# Reading a minibinder interface, variant by variant

A tryptophan near the start of the target's chain marks one end of the site, offering a broad ring to pack against. From there, a largely hydrophobic, helical surface runs toward a pair of arginines and a proline. The target is a cardiolipin synthase N-terminal domain-containing protein from Actinomycetes, and the binder is a 91-residue minibinder that meets it with two helices.

Target sequence: MANKKSWSDMTPTQKKVVVVAGVVEVALTTWCLRDLRQRPAALVRGPKALWAPAMSVQPVGPIAYLVWGRRR

Starting binder: HSLEEEKKELEELAKAAISFFEKASAAALEAFGGIIVELAEAGELSPSMLRFFIAAKEKAADTFEFILELVKQYFKEEIEEVEEAIAAENN

This is the structural model for those sequences.
Amino acid sequence: MANKKSWSDMTPTQKKVVVVAGVVEVALTTWCLRDLRQRPAALVRGPKALWAPAMSVQPVGPIAYLVWGRRR
Amino acid sequence: HSLEEEKKELEELAKAAISFFEKASAAALEAFGGIIVELAEAGELSPSMLRFFIAAKEKAADTFEFILELVKQYFKEEIEEVEEAIAAENN
Repeated sequence: MANKKSWSDMTPTQKKVVVVAGVVEVALTTWCLRDLRQRPAALVRGPKALWAPAMSVQPVGPIAYLVWGRRR
Repeated sequence: HSLEEEKKELEELAKAAISFFEKASAAALEAFGGIIVELAEAGELSPSMLRFFIAAKEKAADTFEFILELVKQYFKEEIEEVEEAIAAENN
């Protein structure tokens, strides 16, 4: 997905939102990848091999893992 | 709160945010790499799957670096505004 606005066209508030969202996204991705690495395959829906590259599809991949991909 | 105190607080916030981002992104890429190695050692990666996983990790790294540059640019602009205000105050 492409950014519809260049950085210079953004208001200071829009820039702040992008930055906060980016920091949150990296924290979420890190947590999900570490959880995936540590979690037994039986407690993960689908192959662990698929979830690792899915985390590269942001923000959908980490969210999908948290909501659906982890077995309780 | 003087303008110089505001600048100092902003610089400290910038350092903390950048440091957190760098540490978090490094940890994410390390976890990704660990999964690749574990799968390869288990014999579960074909050569084409290995290439795909390495490409995915590189894409994630590029994305993290792009976002980090935006974080750095945001703080650079904010600090420059405060520096300009300090210069105007001293005139």

All structures here are modelled, and every verdict on binding is a prediction drawn from them, with nothing measured. Each variant makes replacements in the current lead, the best binder so far, and is compared with it.

## 1. F64M and L70M

Q: On binder helix 2, F64 packs against target V26 and T29, and L70 against target W7. What happens to binding in the F64M, L70M variant?

A: It likely goes down, so the start remains the current lead. The variant has no reliable pose. Flexible methionines may fit less snugly, but the blame cannot be divided between them.

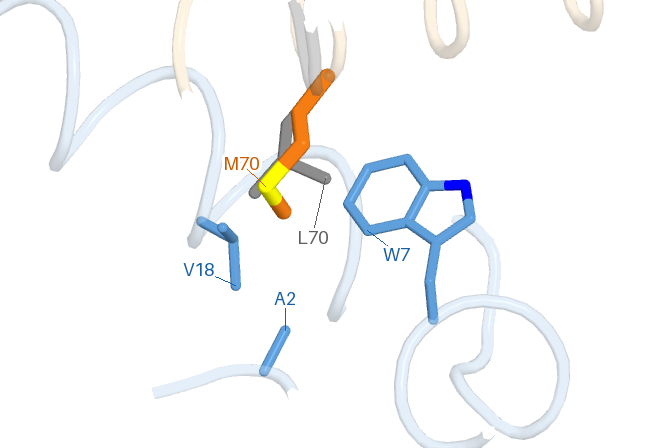
Binder L70M near target A2, W7 and V18, with the old side chain gray, the new one orange and target residues blue. Each close-up shows one of several predicted models, with close polar atoms joined by dashes; the text counts only contacts that most of the models share.

## 2. F20W and F53Y

Q: Binder F20, on helix 1, rests on target V23 and A27, while F53, on helix 2, covers target A49 and P53. Do F20W and F53Y hurt or help binding?

A: Neither, by prediction, and the lead is unchanged. W20 adds target V26 to the old contacts, and Y53 adds a hydrogen bond to the backbone of target A49. However, binder F21, A24 and V71 lose their packing with target V23, V26 and V19, respectively, so gains and losses may cancel.

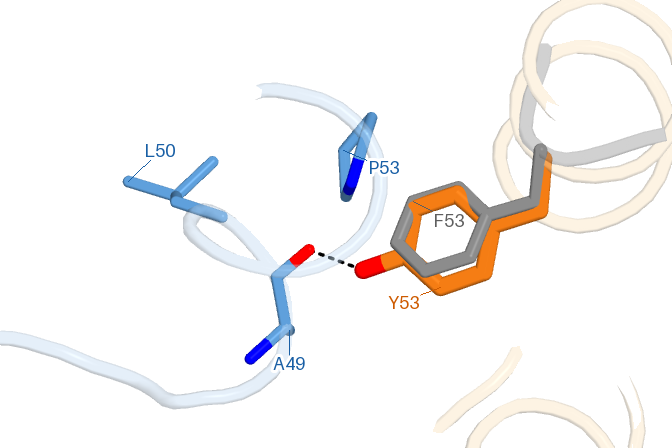
Binder F53Y beside target A49, L50 and P53.

## 3. L70S

Q: Binder L70 leans on the ring of target W7. Is L70S something we would regret ordering?

A: Probably; predicted binding gets worse, and leucine stays. The model cannot place this variant with confidence. A small, polar serine would presumably leave bare the part of the ring that leucine covers.

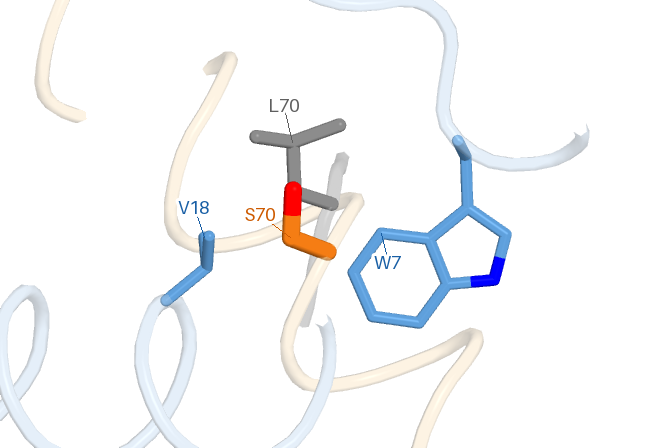
Binder L70S with target W7 and V18.

## 4. F20W and E30Q

Q: On binder helix 1, F20 touches target V23 and A27, and E30 only grazes target R37. Which word fits binding with F20W and E30Q: stronger or weaker?

A: Weaker, the model predicts, so neither is kept. No dependable pose emerges. F20W also appears in the neutral variant 2, which hints that losing a negative charge near target R37 is costly, but neither replacement is tested alone.

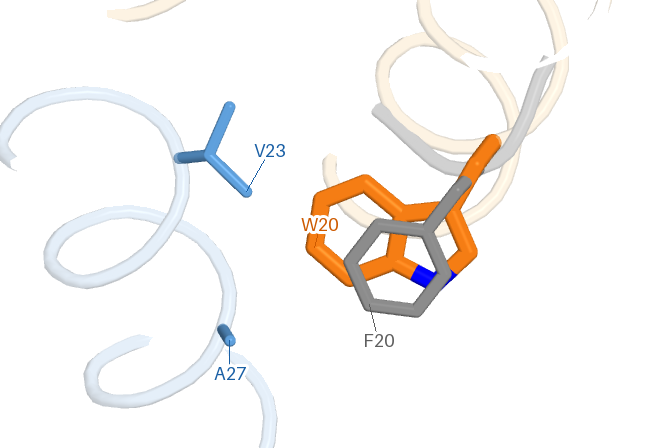
Binder F20W next to target V23 and A27.

## 5. G34T

Q: G34, on binder helix 1, makes only glancing contact with target R37. What happens to binding in the G34T variant?

A: It likely drops, and glycine is retained. The new contacts are uncertain. Threonine branches close to the backbone and might crowd the arginine where glycine leaves room.

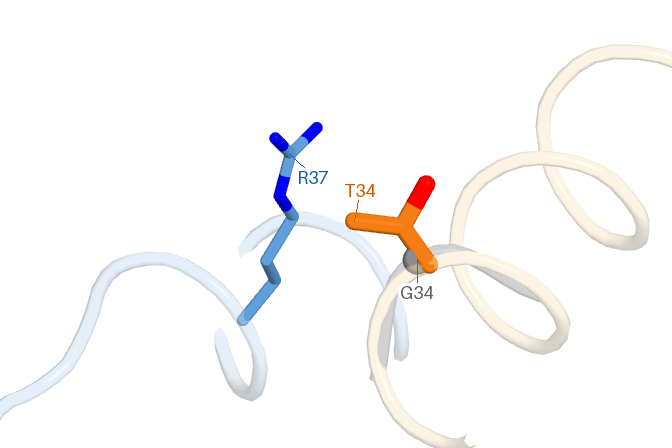
Binder G34T alongside target R37.

## 6. F20Y and A31M

Q: Binder F20 lies against target V23 and A27, and A31, further along helix 1, against target L33 and R34. Do F20Y and A31M hurt or help?

A: They hurt predicted binding badly, and both are dropped. There is no trustworthy pose to explain why. Tyrosine may push a hydroxyl into a nonpolar patch, methionine may be too bulky for its spot, or both.

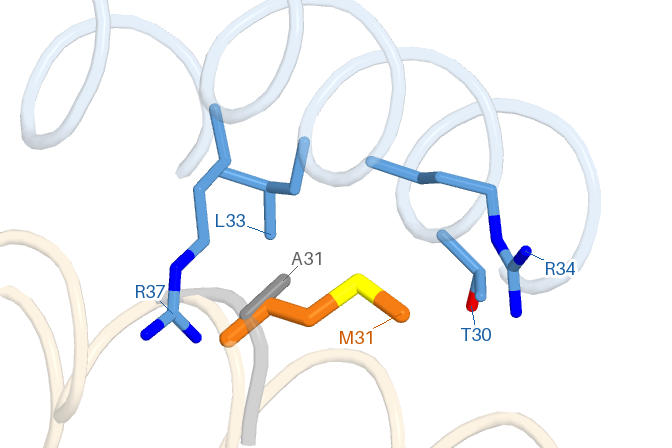
Binder A31M among target T30, L33, R34 and R37.

## 7. E77Q

Q: E77, on binder helix 2, hydrogen-bonds to target W7 and forms a salt bridge with target K15. Would we regret ordering E77Q?

A: Probably; binding is expected to weaken, so the lead stands. The pose is unresolved. Glutamine can still hydrogen-bond but has no charge, which suggests that the pairing with lysine matters.

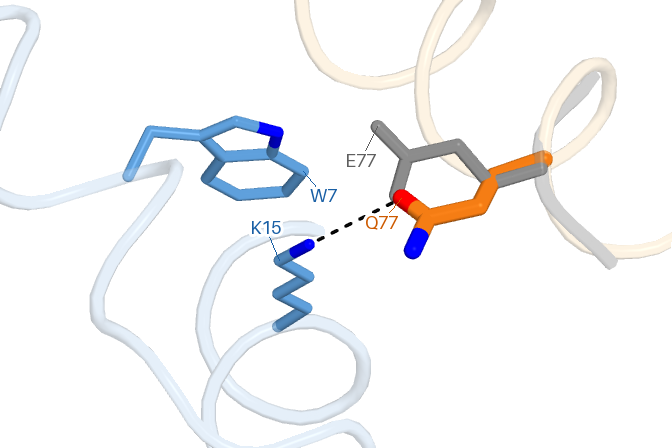
Binder E77Q facing target W7 and K15.

## 8. A28Q and Y74V

Q: A28, on binder helix 1, sits against target T30. Y74, on helix 2, nestles among target W7, K15, K16 and V19. Is binding stronger or weaker with A28Q and Y74V?

A: Far weaker, by prediction, and the pair is set aside. The model settles on no clear placement. Valine probably cannot fill the space that tyrosine spans, though glutamine could also be cramped in alanine's place.

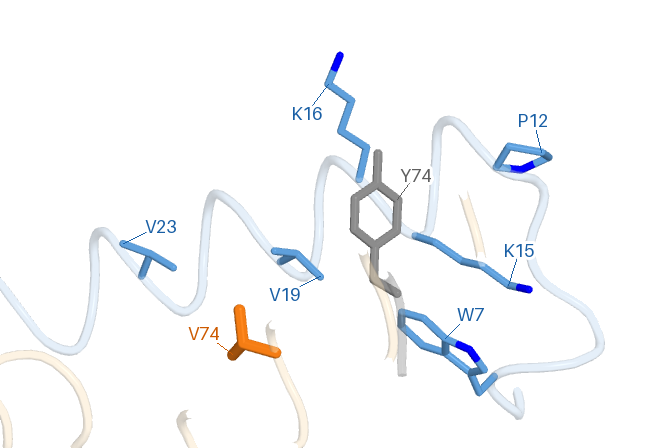
Binder Y74V, laid onto the earlier design's pose, with target W7, P12, K15, K16, V19 and V23.

## 9. F20A

Q: The ring of binder F20 covers target V23 and A27. What happens to binding with F20A alone?

A: It likely falls, so phenylalanine stays. No firm pose is available, but alanine's methyl group is probably too short to reach these small hydrophobic residues.

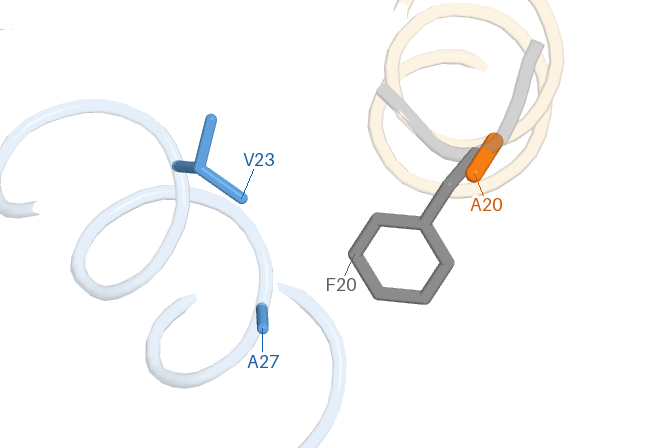
Binder F20A opposite target V23 and A27.

## 10. E77D

Q: Binder E77 engages both target W7 and target K15. Does E77D hurt or help binding?

A: It hurts, according to the model, and the start is still the current lead. The geometry is uncertain, but aspartate keeps the charge on a chain one carbon shorter. Together with E77Q, this suggests that the position needs both charge and reach.

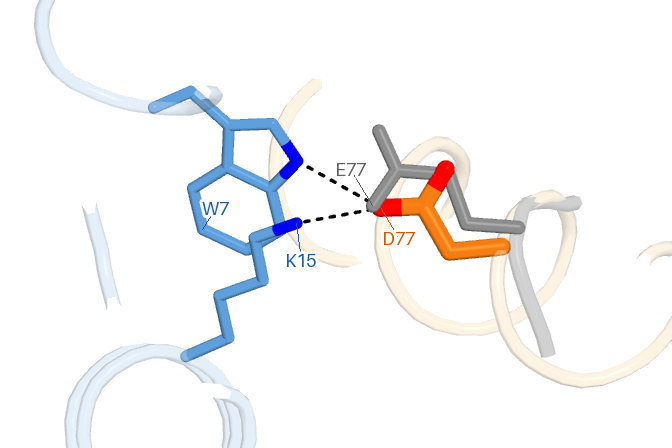
Binder E77D near target W7 and K15.

## 11. A31D

Q: Binder A31 tucks against target L33 and R34. Is A31D a replacement we would regret ordering?

A: No, it improves predicted binding and becomes the current lead. D31 keeps those contacts, reaches target R37, and forms salt bridges with both R34 and R37. A short acidic side chain seems well matched to these neighbouring arginines, offering a charge that neither alanine nor methionine can supply.

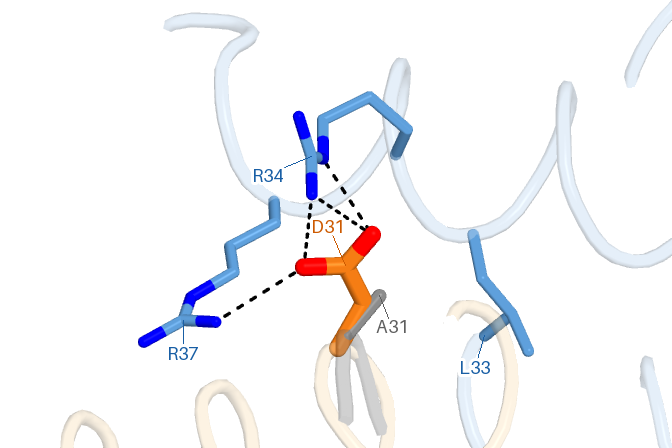
Binder A31D with target L33, R34 and R37.

## 12. T63S and Y74E

Q: On binder helix 2, T63 has no consistent target contact, while Y74 touches target W7, K15, K16 and V19. Is binding stronger or weaker with T63S and Y74E?

A: Much weaker in the model, so the A31D design remains the lead. No reliable pose is found. Glutamate might seem suited to the lysines, but charge probably cannot make up for the ring's packing. Both variants that remove Y74 fare very poorly, although each carries a second replacement.

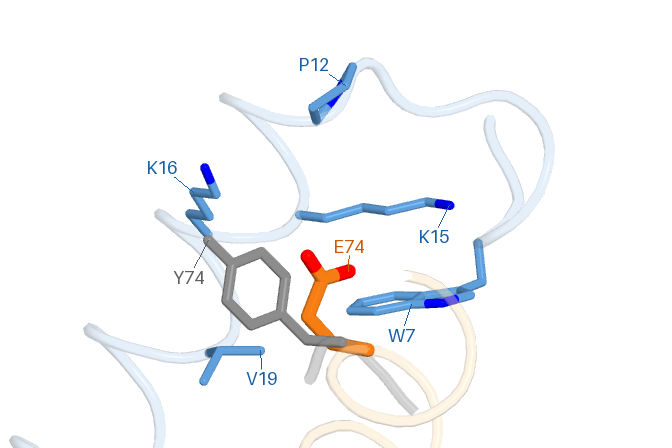
Binder Y74E amid target W7, P12, K15, K16 and V19.

## 13. F53N and A56N

Q: On binder helix 2, F53 rests on target A49 and P53. Binder A56 also touches that proline and has a backbone hydrogen bond with target S56. What happens to binding with F53N and A56N?

A: It likely goes up a great deal, and both join D31 in the current lead. N53 trades packing on target A49 for a hydrogen bond to its backbone. Both asparagines touch target P53, though the bond to target S56 is lost. Elsewhere, binder E38, L39 and M49 gain packing against target R37, K48 and A49, respectively.

Tyrosine at binder position 53 makes a similar backbone bond in variant 2 without a net gain, so that bond alone seems insufficient. Compact polar side chains may let this end of the binder settle closer, but the credit belongs to the pair.

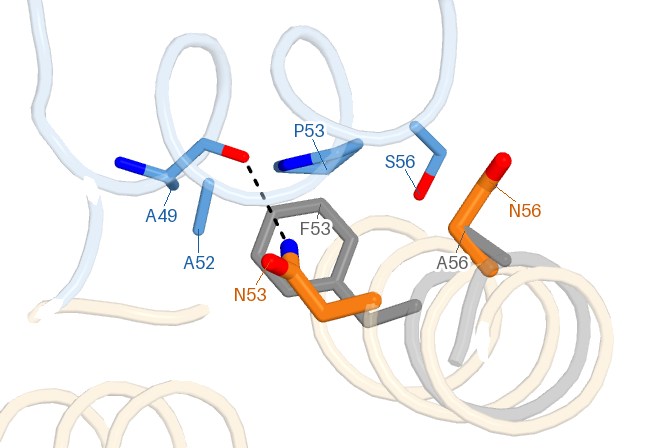
Binder F53N and A56N beside target A49, A52, P53 and S56.

## 14. F21V and A60L

Q: F21, on binder helix 1, packs against target V23 and V26, while A60, on helix 2, just brushes target S56. Do F21V and A60L hurt or help?

A: They help, by prediction, and both are carried into the current lead. V21 hardly reaches the two target valines, but L60 packs against target T29 and S56. Binder N56 gains packing and a hydrogen bond with target S56, and binder A24 shifts its packing from target V26 to T30. Leucine plausibly fills a gap, although its effect cannot be separated from that of F21V.

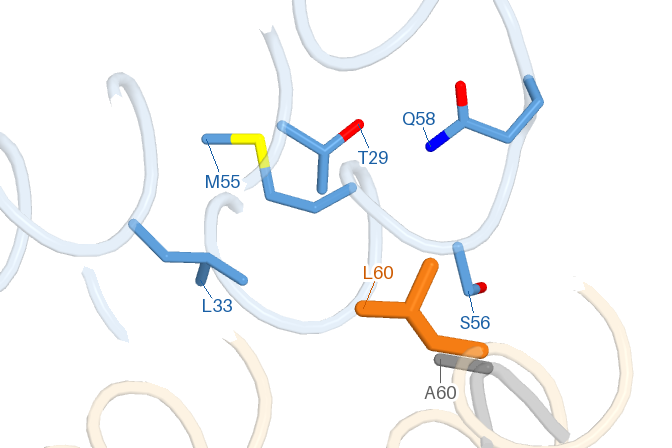
Binder A60L among target T29, L33, M55, S56 and Q58.

## 15. E38D and I67F

Q: E38, on binder helix 1, has both packing and a salt bridge with target R37. I67, on helix 2, lies over target G22 and V26. Would we regret ordering E38D with I67F?

A: Not really; predicted binding is about unchanged, and the lead stays as it is. D38 keeps the salt bridge but loses the packing, while F67 adds target V19 and V23. Binder L60 picks up target Q58, and binder A24 stops packing against target T30. These changes may simply offset each other.

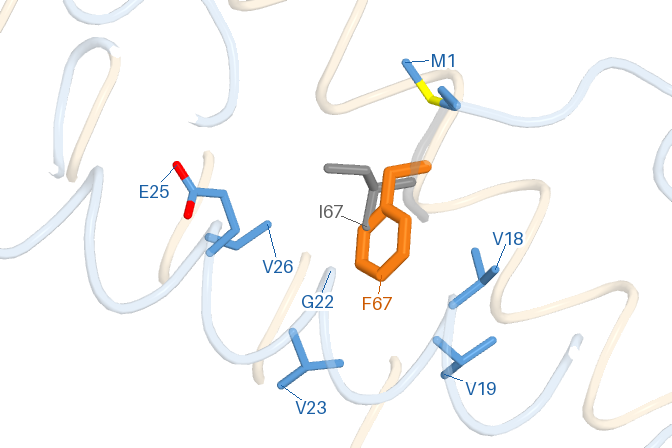
Binder I67F with nearby target residues, including V19, G22, V23 and V26.

## 16. A24D and N56H

Q: A24, on binder helix 1, meets target T30 through packing and a backbone hydrogen bond. Binder N56 touches target P53 and S56 and hydrogen-bonds to the serine. Is binding stronger or weaker with A24D and N56H?

A: Neither; it is predicted to be about equal, so the pair is not adopted. Both new residues reproduce the old contacts, which probably explains the tie. Unlike D31, this aspartate gains no salt bridge.

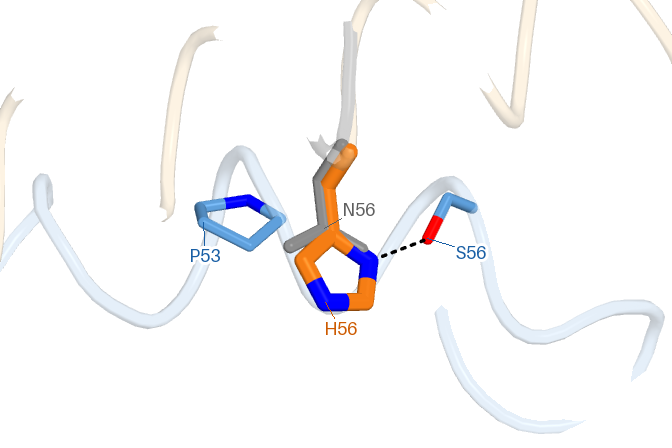
Binder N56H next to target P53 and S56.

## What this target wants from a binder

The best design overall is variant 14, which carries F21V, A31D, F53N, A56N and A60L. It is predicted to bind far better than the start, and its interface is modelled with confidence.

Final binder: HSLEEEKKELEELAKAAISFVEKASAAALEDFGGIIVELAEAGELSPSMLRFNIANKEKLADTFEFILELVKQYFKEEIEEVEEAIAAENN

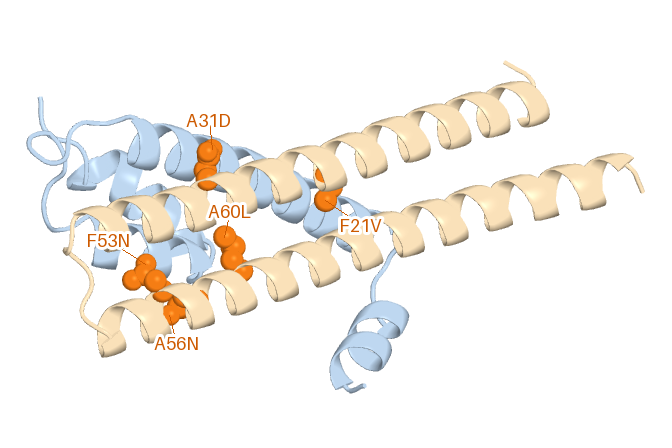
The whole final complex, with the target pale blue, the binder pale orange and the side chains that differ from the start as orange spheres.

Around target W7 and K15, the predictions favor a binder with leucine at 70, tyrosine at 74 and glutamate at 77. Along the hydrophobic middle, they favor substantial nonpolar side chains: binder F20 covers target V23 and A27, while binder L60, F64 and I67 line the stretch from target T29 back to G22.

At target R34 and R37, the predictions favor acidic partners, especially binder D31, supported by E38. Around target A49, P53 and S56, they favor compact hydrogen-bonding residues, with asparagines at binder 53 and 56, though histidine appears tolerated at 56.

In the binder, the predictions argue against shrinking F20 or L70, shortening or neutralizing E77, and putting threonine at 34. Paired replacements also warn against giving up Y74. Larger rings at 20 and 67 add contacts without a net predicted gain in the pairs tried, so a new contact has to be weighed against what the rest of the interface loses.